Side-chain replacements in an antibody against a nitrite reductase subunit

A glutamate, set in a loop just after two glycines, gives a charged landmark to a site on the small subunit of nitrite reductase (NADH) from Mycobacteriales. This protein is the target, and the binder is an antibody Fv. Nothing here is measured in a lab: every structure and every effect is a computed prediction.

Target sequence: MTVIDSHTSVPNDLSRDWTPACTLDALIPGRGVAVLLRGGTQAALFLLDDGRLFAVGNIDPYGRAAVMSRGLVGDRGGEPTVASPLLKQVFSLVDGRCLDDAEVSLGSFEVATVEGVVLVRGGST

Starting antibody: VH: QVQLQESGPGLVKPSETLSLTCTVSGFSRIDNPMHWVRQAPGKGLEWLGVINIFGKTTYNTPFTSRLTISVDTSKNQFSLKLSSVTAADTAVYYCARAYQGAFDHWGQGTLVTVSS VL: EIVLTQSPDFQSVTPKEKVTITCRASQSVGNSLHWYQQKPDQSPKLLIKHASTLESGIPSRFSGSGSGTDFTLTINSLEAEDAATYYCQQVTKPLATFGQGTKLEIK

Backbone model:
């Protein structure tokens, strides 16, 4: 079994709106990390047990605190989720929407891994 | 730009092992889950298996005893071995890169014919 | 195992018509359902990811909808180049599956 050897370089064709977050081997499956994006927005980056990476907004909109990276990762009907550690609202990791309140969203961010470095793109949609 | 290219023998004899390589080209090493998919002539797509970013493999149930997927990071390559092949294994074989479960990059495919 | 069943298997269509293809999953897949286009002698191409998100570079006449078990791919105002076979696909656990495919032909 061979692990992809990592370097800390970022290839030139990635735009400046990408933020290097960490090396892939620093992530713990089922746990999140906070990432301060270029421009000041905070994202919560998650690695799932099956190797998928997701990023959503780190600000819990109900508690108004930057805590989503410490949320409980789960699954609802096949969709990966994170629950707020403060108020227990459940959000989709795919698009950041609150599953129980259509008016509320964390937002989401694109993730890439290049040569063992995980990057998060600013400009939530 | 990431590109995927399958390679290997186009003809394999029955009972032997089919061996294919998927080479990732572009500017970076492979850091996404990599899948193998095949398509028998005139038929639909059949998922074979995946190797995830941790090197863990998962195979489609009918193939668990015959299929091996591996990675060689020094060559930026993923490999497929399918043992004990029969004519039913004749297909176009694709490698594909996954992003969050969606296969966003595919190789061109390579036809493998199993024949005496 | 999650089985994906597409409907119809085959449809002959006229340019500029609206075309709807469905995919039904045997168990809920949330929004983890993706759509591919495959033209003859070509590799599949990702069209729609996560049920409704259009992949970069795909024409806006393509759209997707649904969640859970029932999903729809829609082509508004079909063009001749859209003649192809379309597949839905899911990965909700490490196992992936494809629908059996829907072939569209131009009248």
């Amino acid at each position: 079994m061979t692990v992809i050897d990592s370097h800390t370089s970022v290839p030139n064709d990635l735009s400046r709106d990408w933020t290097p977050a960490c090396t892939l081997d620093a992530l713990i499956p089922g746990r999140g990390v906070a990432v301060l994006l270029r421009g000041g927005t905070q994202a919560a980056l998650f690695l799932l047990d099956d190797g998928r990476l997701f990023a959503v907004g780190n600000i819990d909109p109900y508690g108004r605190a930057a805590v989503m990276s410490r949320g409980l990762v789960g699954d609802r009907g096949g969709e990966p989720t994170v629950a707020s550690p403060l108020l227990k609202q459940v959000f989709s990791l795919v698009d950041g929407r609150c599953l129980d309140d259509a008016e509320v969203s964390l937002g989401s961010f694109e993730v890439a891994t290049v040569e063992g470095v995980v990057l998060v793109r600013g400009g939530s949609t | 730009q990431v590109q995927l290219q399958e390679s290997g023998p186009g003809l394999v004899k029955p009972s032997e092992t089919l061996s294919l390589t998927c080479t990732v080209s572009g500017f970076s090493r492979i850091d996404n889950p990599m899948h193998w998919v095949r398509q028998a002539p005139g038929k639909g797509l059949e998922w074979l298996g995946v190797i995830n970013i941790f090197g863990k493999t998962t195979y489609n149930t009918p193939f668990t005893s015959r299929l091996t997927i591996s990675v060689d990071t020094s060559k930026n390559q993923f490999s497929l071995k399918l043992s004990s092949v029969t004519a039913a294994d004749t297909a176009v074989y694709y490698c594909a890169r996954a992003y969050q479960g969606a296969f966003d990059h595919w190789g061109q495919g390579t036809l493998v014919t199993v024949s005496s | 195992e999650i089985v994906l069943t597409q409907s119809p298997d085959f449809q002959s269509v006229t340019p500029k018509e609206k075309v709807t293809i469905t995919c039904r999953a045997s168990q809920s897949v949330g929004n983890s359902l993706h759509w591919y286009q495959q033209k003859p002698d070509q590799s599949p191409k990702l069209l729609i990811k996560h049920a409704s998100t259009l992949e970069s570079g795909i024409p806006s006449r393509f759209s997707g909808s649904g969640s859970g078990t029932d999903f729809t791919l829609t082509i508004n105002s079909l063009e001749a180049e859209d003649a192809a076979t379309y597949y839905c696909q899911q990965v909700t656990k490490p196992l992936a599956t494809f629908g059996q495919g829907t072939k569209l032909e131009i009248k």

Binder residues carry H: for the heavy chain or L: for the light chain, and target residues have no prefix. Numbering is sequential along each chain, not an antibody scheme. Each variant is compared with the template, the best design so far.

Under H:Y99D, in CDR-H3, the predicted affinity moves sharply downward. The tyrosine lies against V111, in a target strand, and hydrogen bonds to its backbone, whereas the aspartate variant cannot be placed reliably. A short, charged side chain probably can neither reach that backbone nor cover the valine.

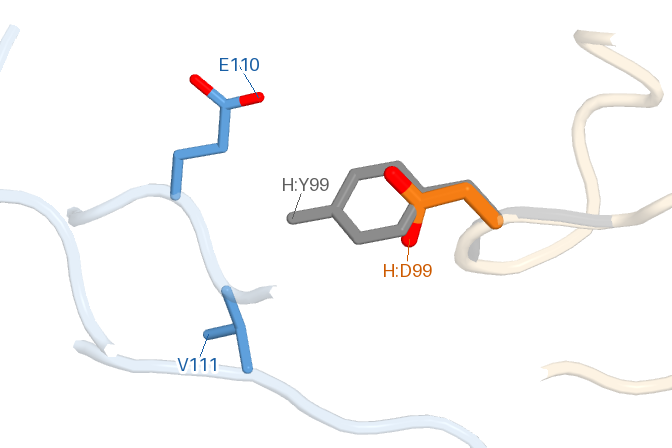
H:Y99D laid onto the template's pose, with the old side chain gray, the new one orange and target E110 and V111 blue. Throughout, dashed lines are the polar contacts of just the one model drawn; the text counts only contacts that most of the models share.

The H:Y99F variant is set against the template, and its modelled binding is far inferior. Phenylalanine keeps the ring and lacks only the hydroxyl, yet no dependable binding arrangement emerges. Together with the aspartate result, this suggests that the position needs a hydrogen-bonding group held far enough out to meet the V111 backbone.

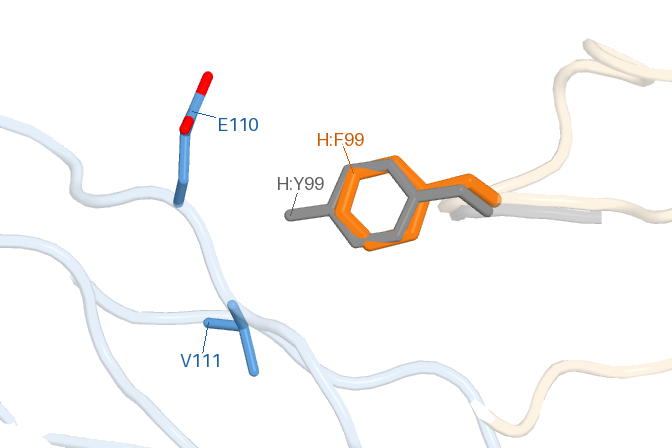
H:Y99F beside target E110 and V111.

With H:I51V, in CDR-H2, the binder is expected to bind about as tightly. Neither side chain keeps a lasting contact with the target, so removing a methyl group plausibly goes unnoticed at the interface. The template keeps its isoleucine.

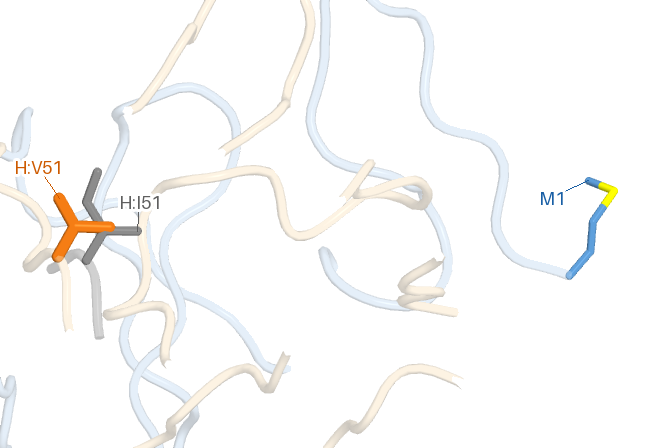
H:I51V, shown with target M1.

Under H:Q100N, in CDR-H3, the computed affinity falls steeply. Glutamine hydrogen bonds to the backbone of L53 and rests on F54, both in a target strand. Asparagine offers the same amide on a chain one carbon shorter, and its variant has no trustworthy pose, so reach seems to matter.

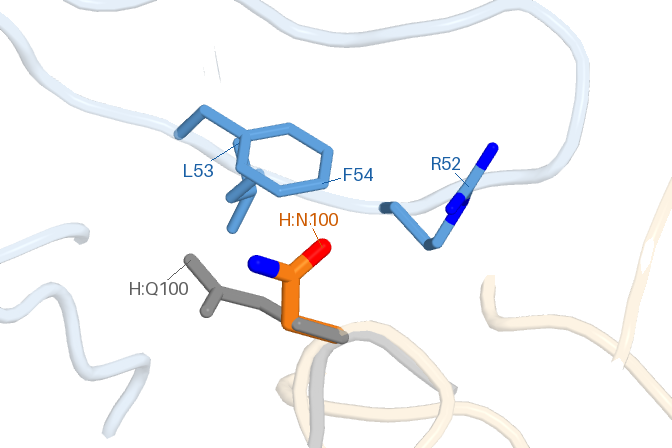
H:Q100N on the template's pose, with target R52, L53 and F54.

Compared with the template, H:Q100D is predicted to be a far inferior binder, and its placement is uncertain. Aspartate is short and cannot donate a hydrogen bond from its side chain. Any attraction to nearby R52 apparently fails to replace the glutamine's hold on L53 and F54.

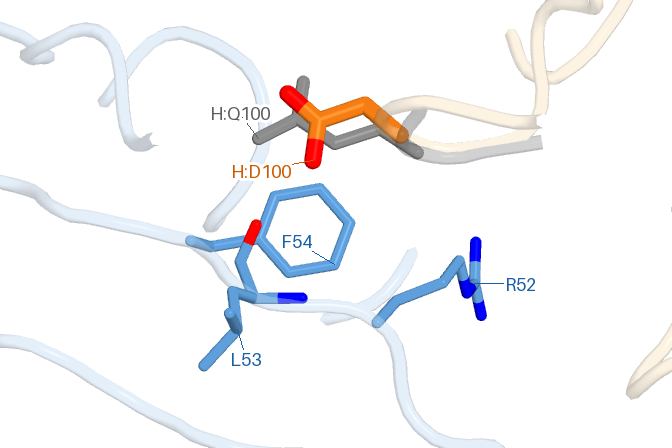
H:Q100D overlaid on the template's pose near target R52, L53 and F54.

With L:H50K, in CDR-L2, the binder is expected to bind much less tightly. Histidine sits against V94, in a target loop, while the lysine variant settles into no clear position. A compact ring probably suits this nonpolar neighbour better than a flexible chain ending in a charge.

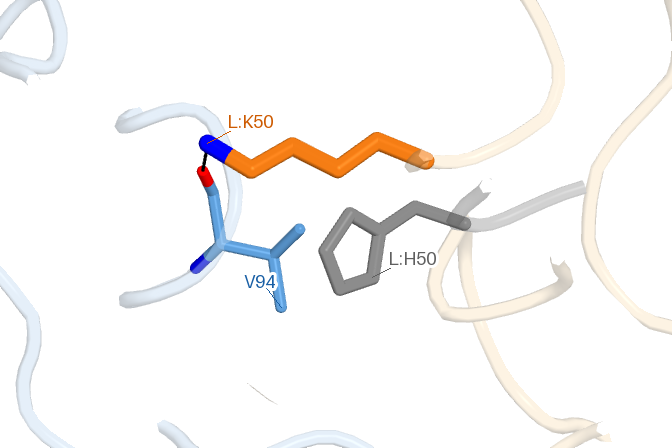
L:H50K beside target V94.

Under H:Q100I, the predicted affinity drops a long way. Isoleucine could in principle lean on F54, but its branched hydrocarbon cannot make the glutamine's hydrogen bond to L53. The modelled complex is too uncertain to show what it touches.

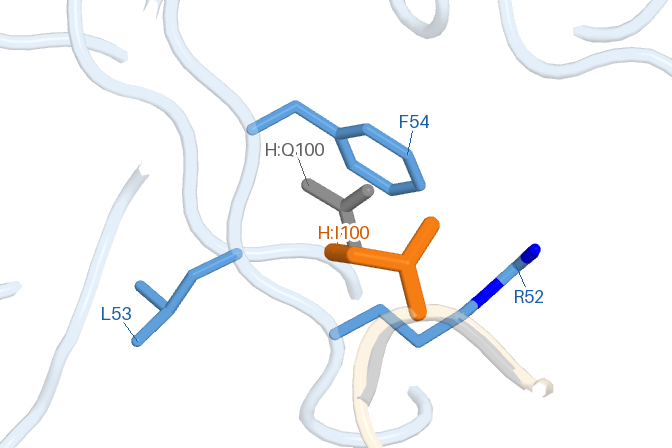
H:Q100I placed on the template's pose, with target R52, L53 and F54.

Set against the template, H:Q100L shows inferior computed binding, though the loss is smaller than for the previous replacements here. Again the docking is unresolved. Leucine is closer to glutamine in shape and may preserve some packing on F54, but these variants together suggest that both length and a polar amide are needed.

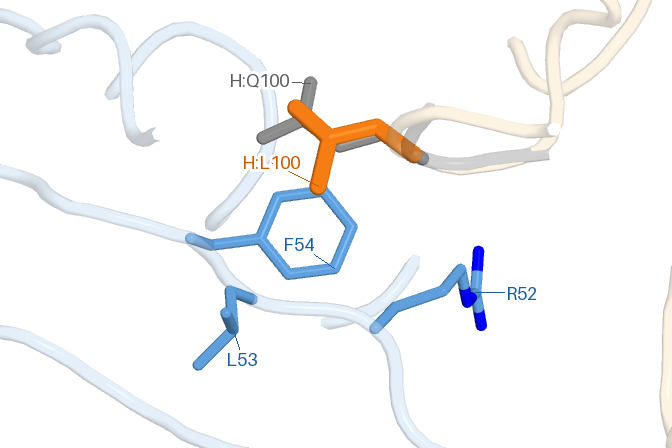
H:Q100L superimposed on the template's pose by target R52, L53 and F54.

With L:G30Y, in CDR-L1, the binder is expected to bind less tightly. The glycine's backbone hydrogen bonds directly to that of G77, bringing the two loops close. The tyrosine variant finds no convincing fit, perhaps because a bulky ring obstructs that approach or changes the loop's shape.

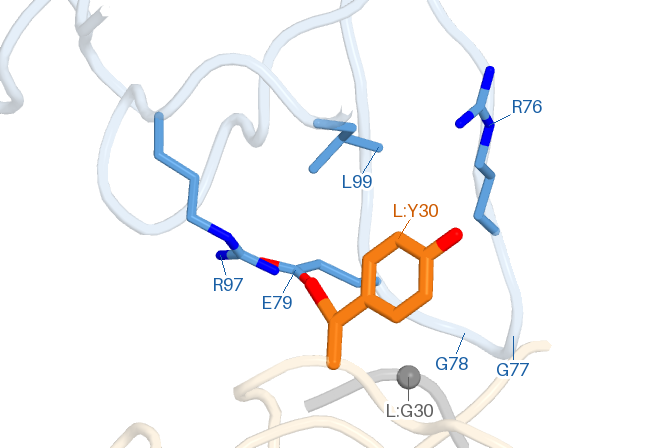
L:G30Y with target residues R76 to E79, R97 and L99.

Under L:V29K, one position earlier, the modelled affinity moves downward. Valine only grazes G77 and G78, and the lysine variant has no reliable placement, so direct contacts do not explain the loss. The valine may instead support the shape of CDR-L1.

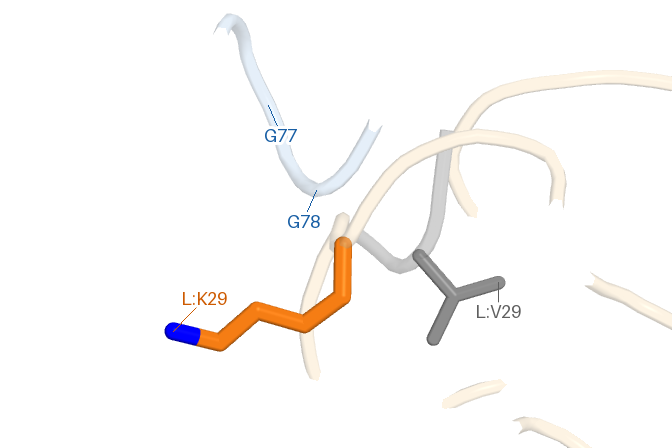
L:V29K on the template's pose, near target G77 and G78.

The L:T92Y variant, in CDR-L3, is about indistinguishable from the template in predicted binding. Threonine brushes R52 and G78, while tyrosine lies against G78. A closer contact need not bring a net gain, and the starting antibody remains the template.

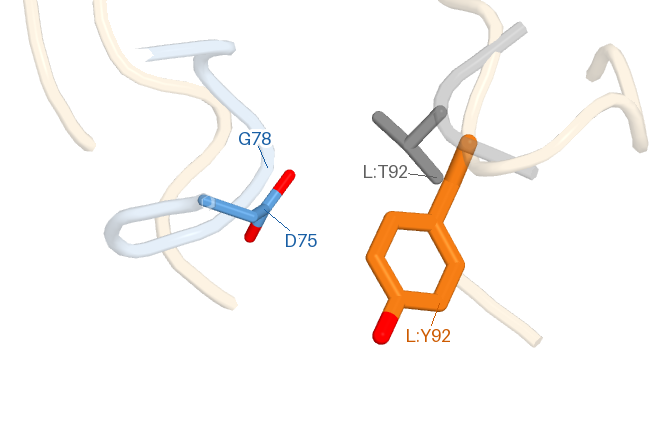
L:T92Y with target D75 and G78.

With L:P94N, also in CDR-L3, the binder is expected to bind more tightly. Proline makes no persistent contact, whereas asparagine rests against D50 in a target loop. A polar amide plausibly suits this acidic neighbour, and removing proline may also let the binder's loop adjust. This variant becomes the template.

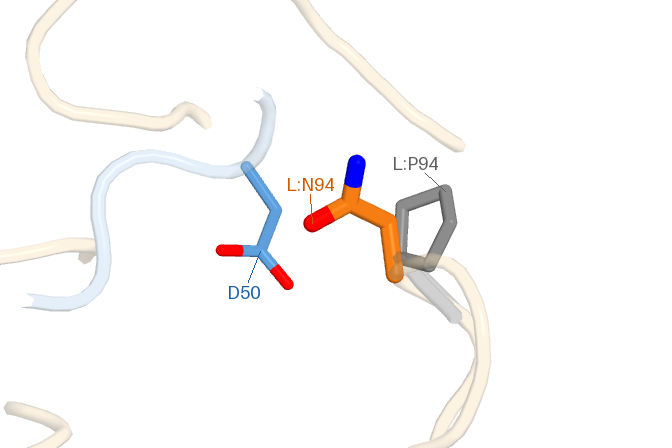
L:P94N beside target D50.

Under H:F54L, in CDR-H2, the predicted affinity moves upward. The phenylalanine touches P29, L47 and G51, while leucine keeps only G51, and the antibody shifts. H:D31 gains a backbone-to-backbone hydrogen bond with T113, and H:N52 and L:N94 both bond to the backbone of D50, although L:N31 loses its contact with V94. The smaller side chain may let these polar groups settle closer. The replacement joins L:P94N in the template.

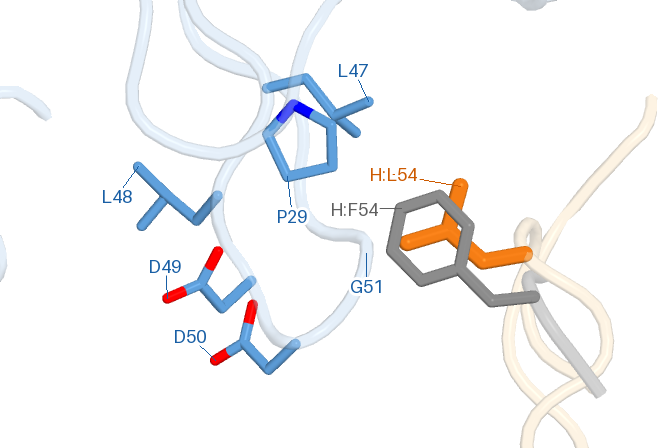
H:F54L with target P29 and residues L47 to G51.

The L:N31S variant, in CDR-L1, is set against this template, and its computed binding is superior. Asparagine lies against E79, the loop glutamate, and hydrogen bonds to it. With serine the pose shifts again, and both its side chain and its backbone bond to E79. The shorter residue probably lets the glutamate approach the binder's main chain. This replacement is kept too.

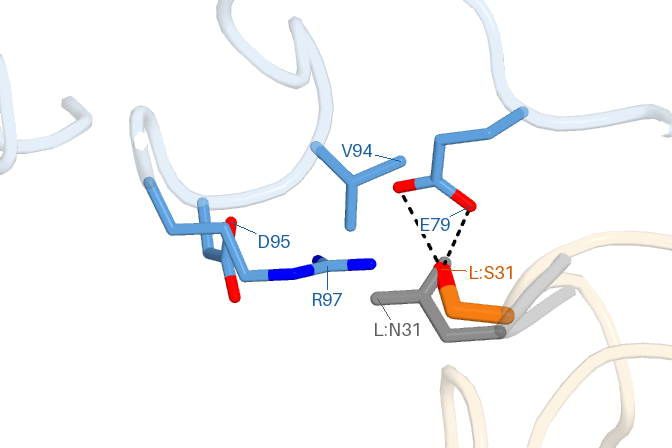
L:N31S with target E79, V94, D95 and R97.

The best design overall carries L:P94N, H:F54L and L:N31S. It has a confidently modelled interface and is predicted to bind far better than the start.

Final antibody: VH: QVQLQESGPGLVKPSETLSLTCTVSGFSRIDNPMHWVRQAPGKGLEWLGVINILGKTTYNTPFTSRLTISVDTSKNQFSLKLSSVTAADTAVYYCARAYQGAFDHWGQGTLVTVSS VL: EIVLTQSPDFQSVTPKEKVTITCRASQSVGSSLHWYQQKPDQSPKLLIKHASTLESGIPSRFSGSGSGTDFTLTINSLEAEDAATYYCQQVTKNLATFGQGTKLEIK

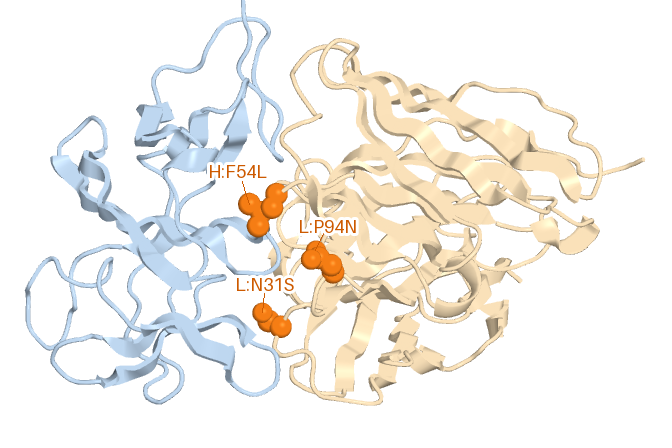
The whole final complex, with the target pale blue, the binder pale orange and the side chains that differ from the start as orange spheres.

The predictions favor a binder that hydrogen bonds to this target's exposed backbone. In CDR-H3, that means tyrosine with its hydroxyl at H:99 for V111, and glutamine at H:100 for L53, with packing on F54. Around them, H:D31 meets the backbone of E115 and G116, H:N52 and L:N94 meet that of D50, and L:S28 and L:G30 meet that of G77. Serine at L:31 suits E79. Packing comes from moderately sized side chains: H:I53 against L24, G51 and T113, leucine in preference to phenylalanine at H:54, and histidine at L:50 against V94.

The predictions disfavor shortened or nonpolar substitutes at H:99 and H:100, a bulky ring at L:30, and lysine at L:29 or L:50.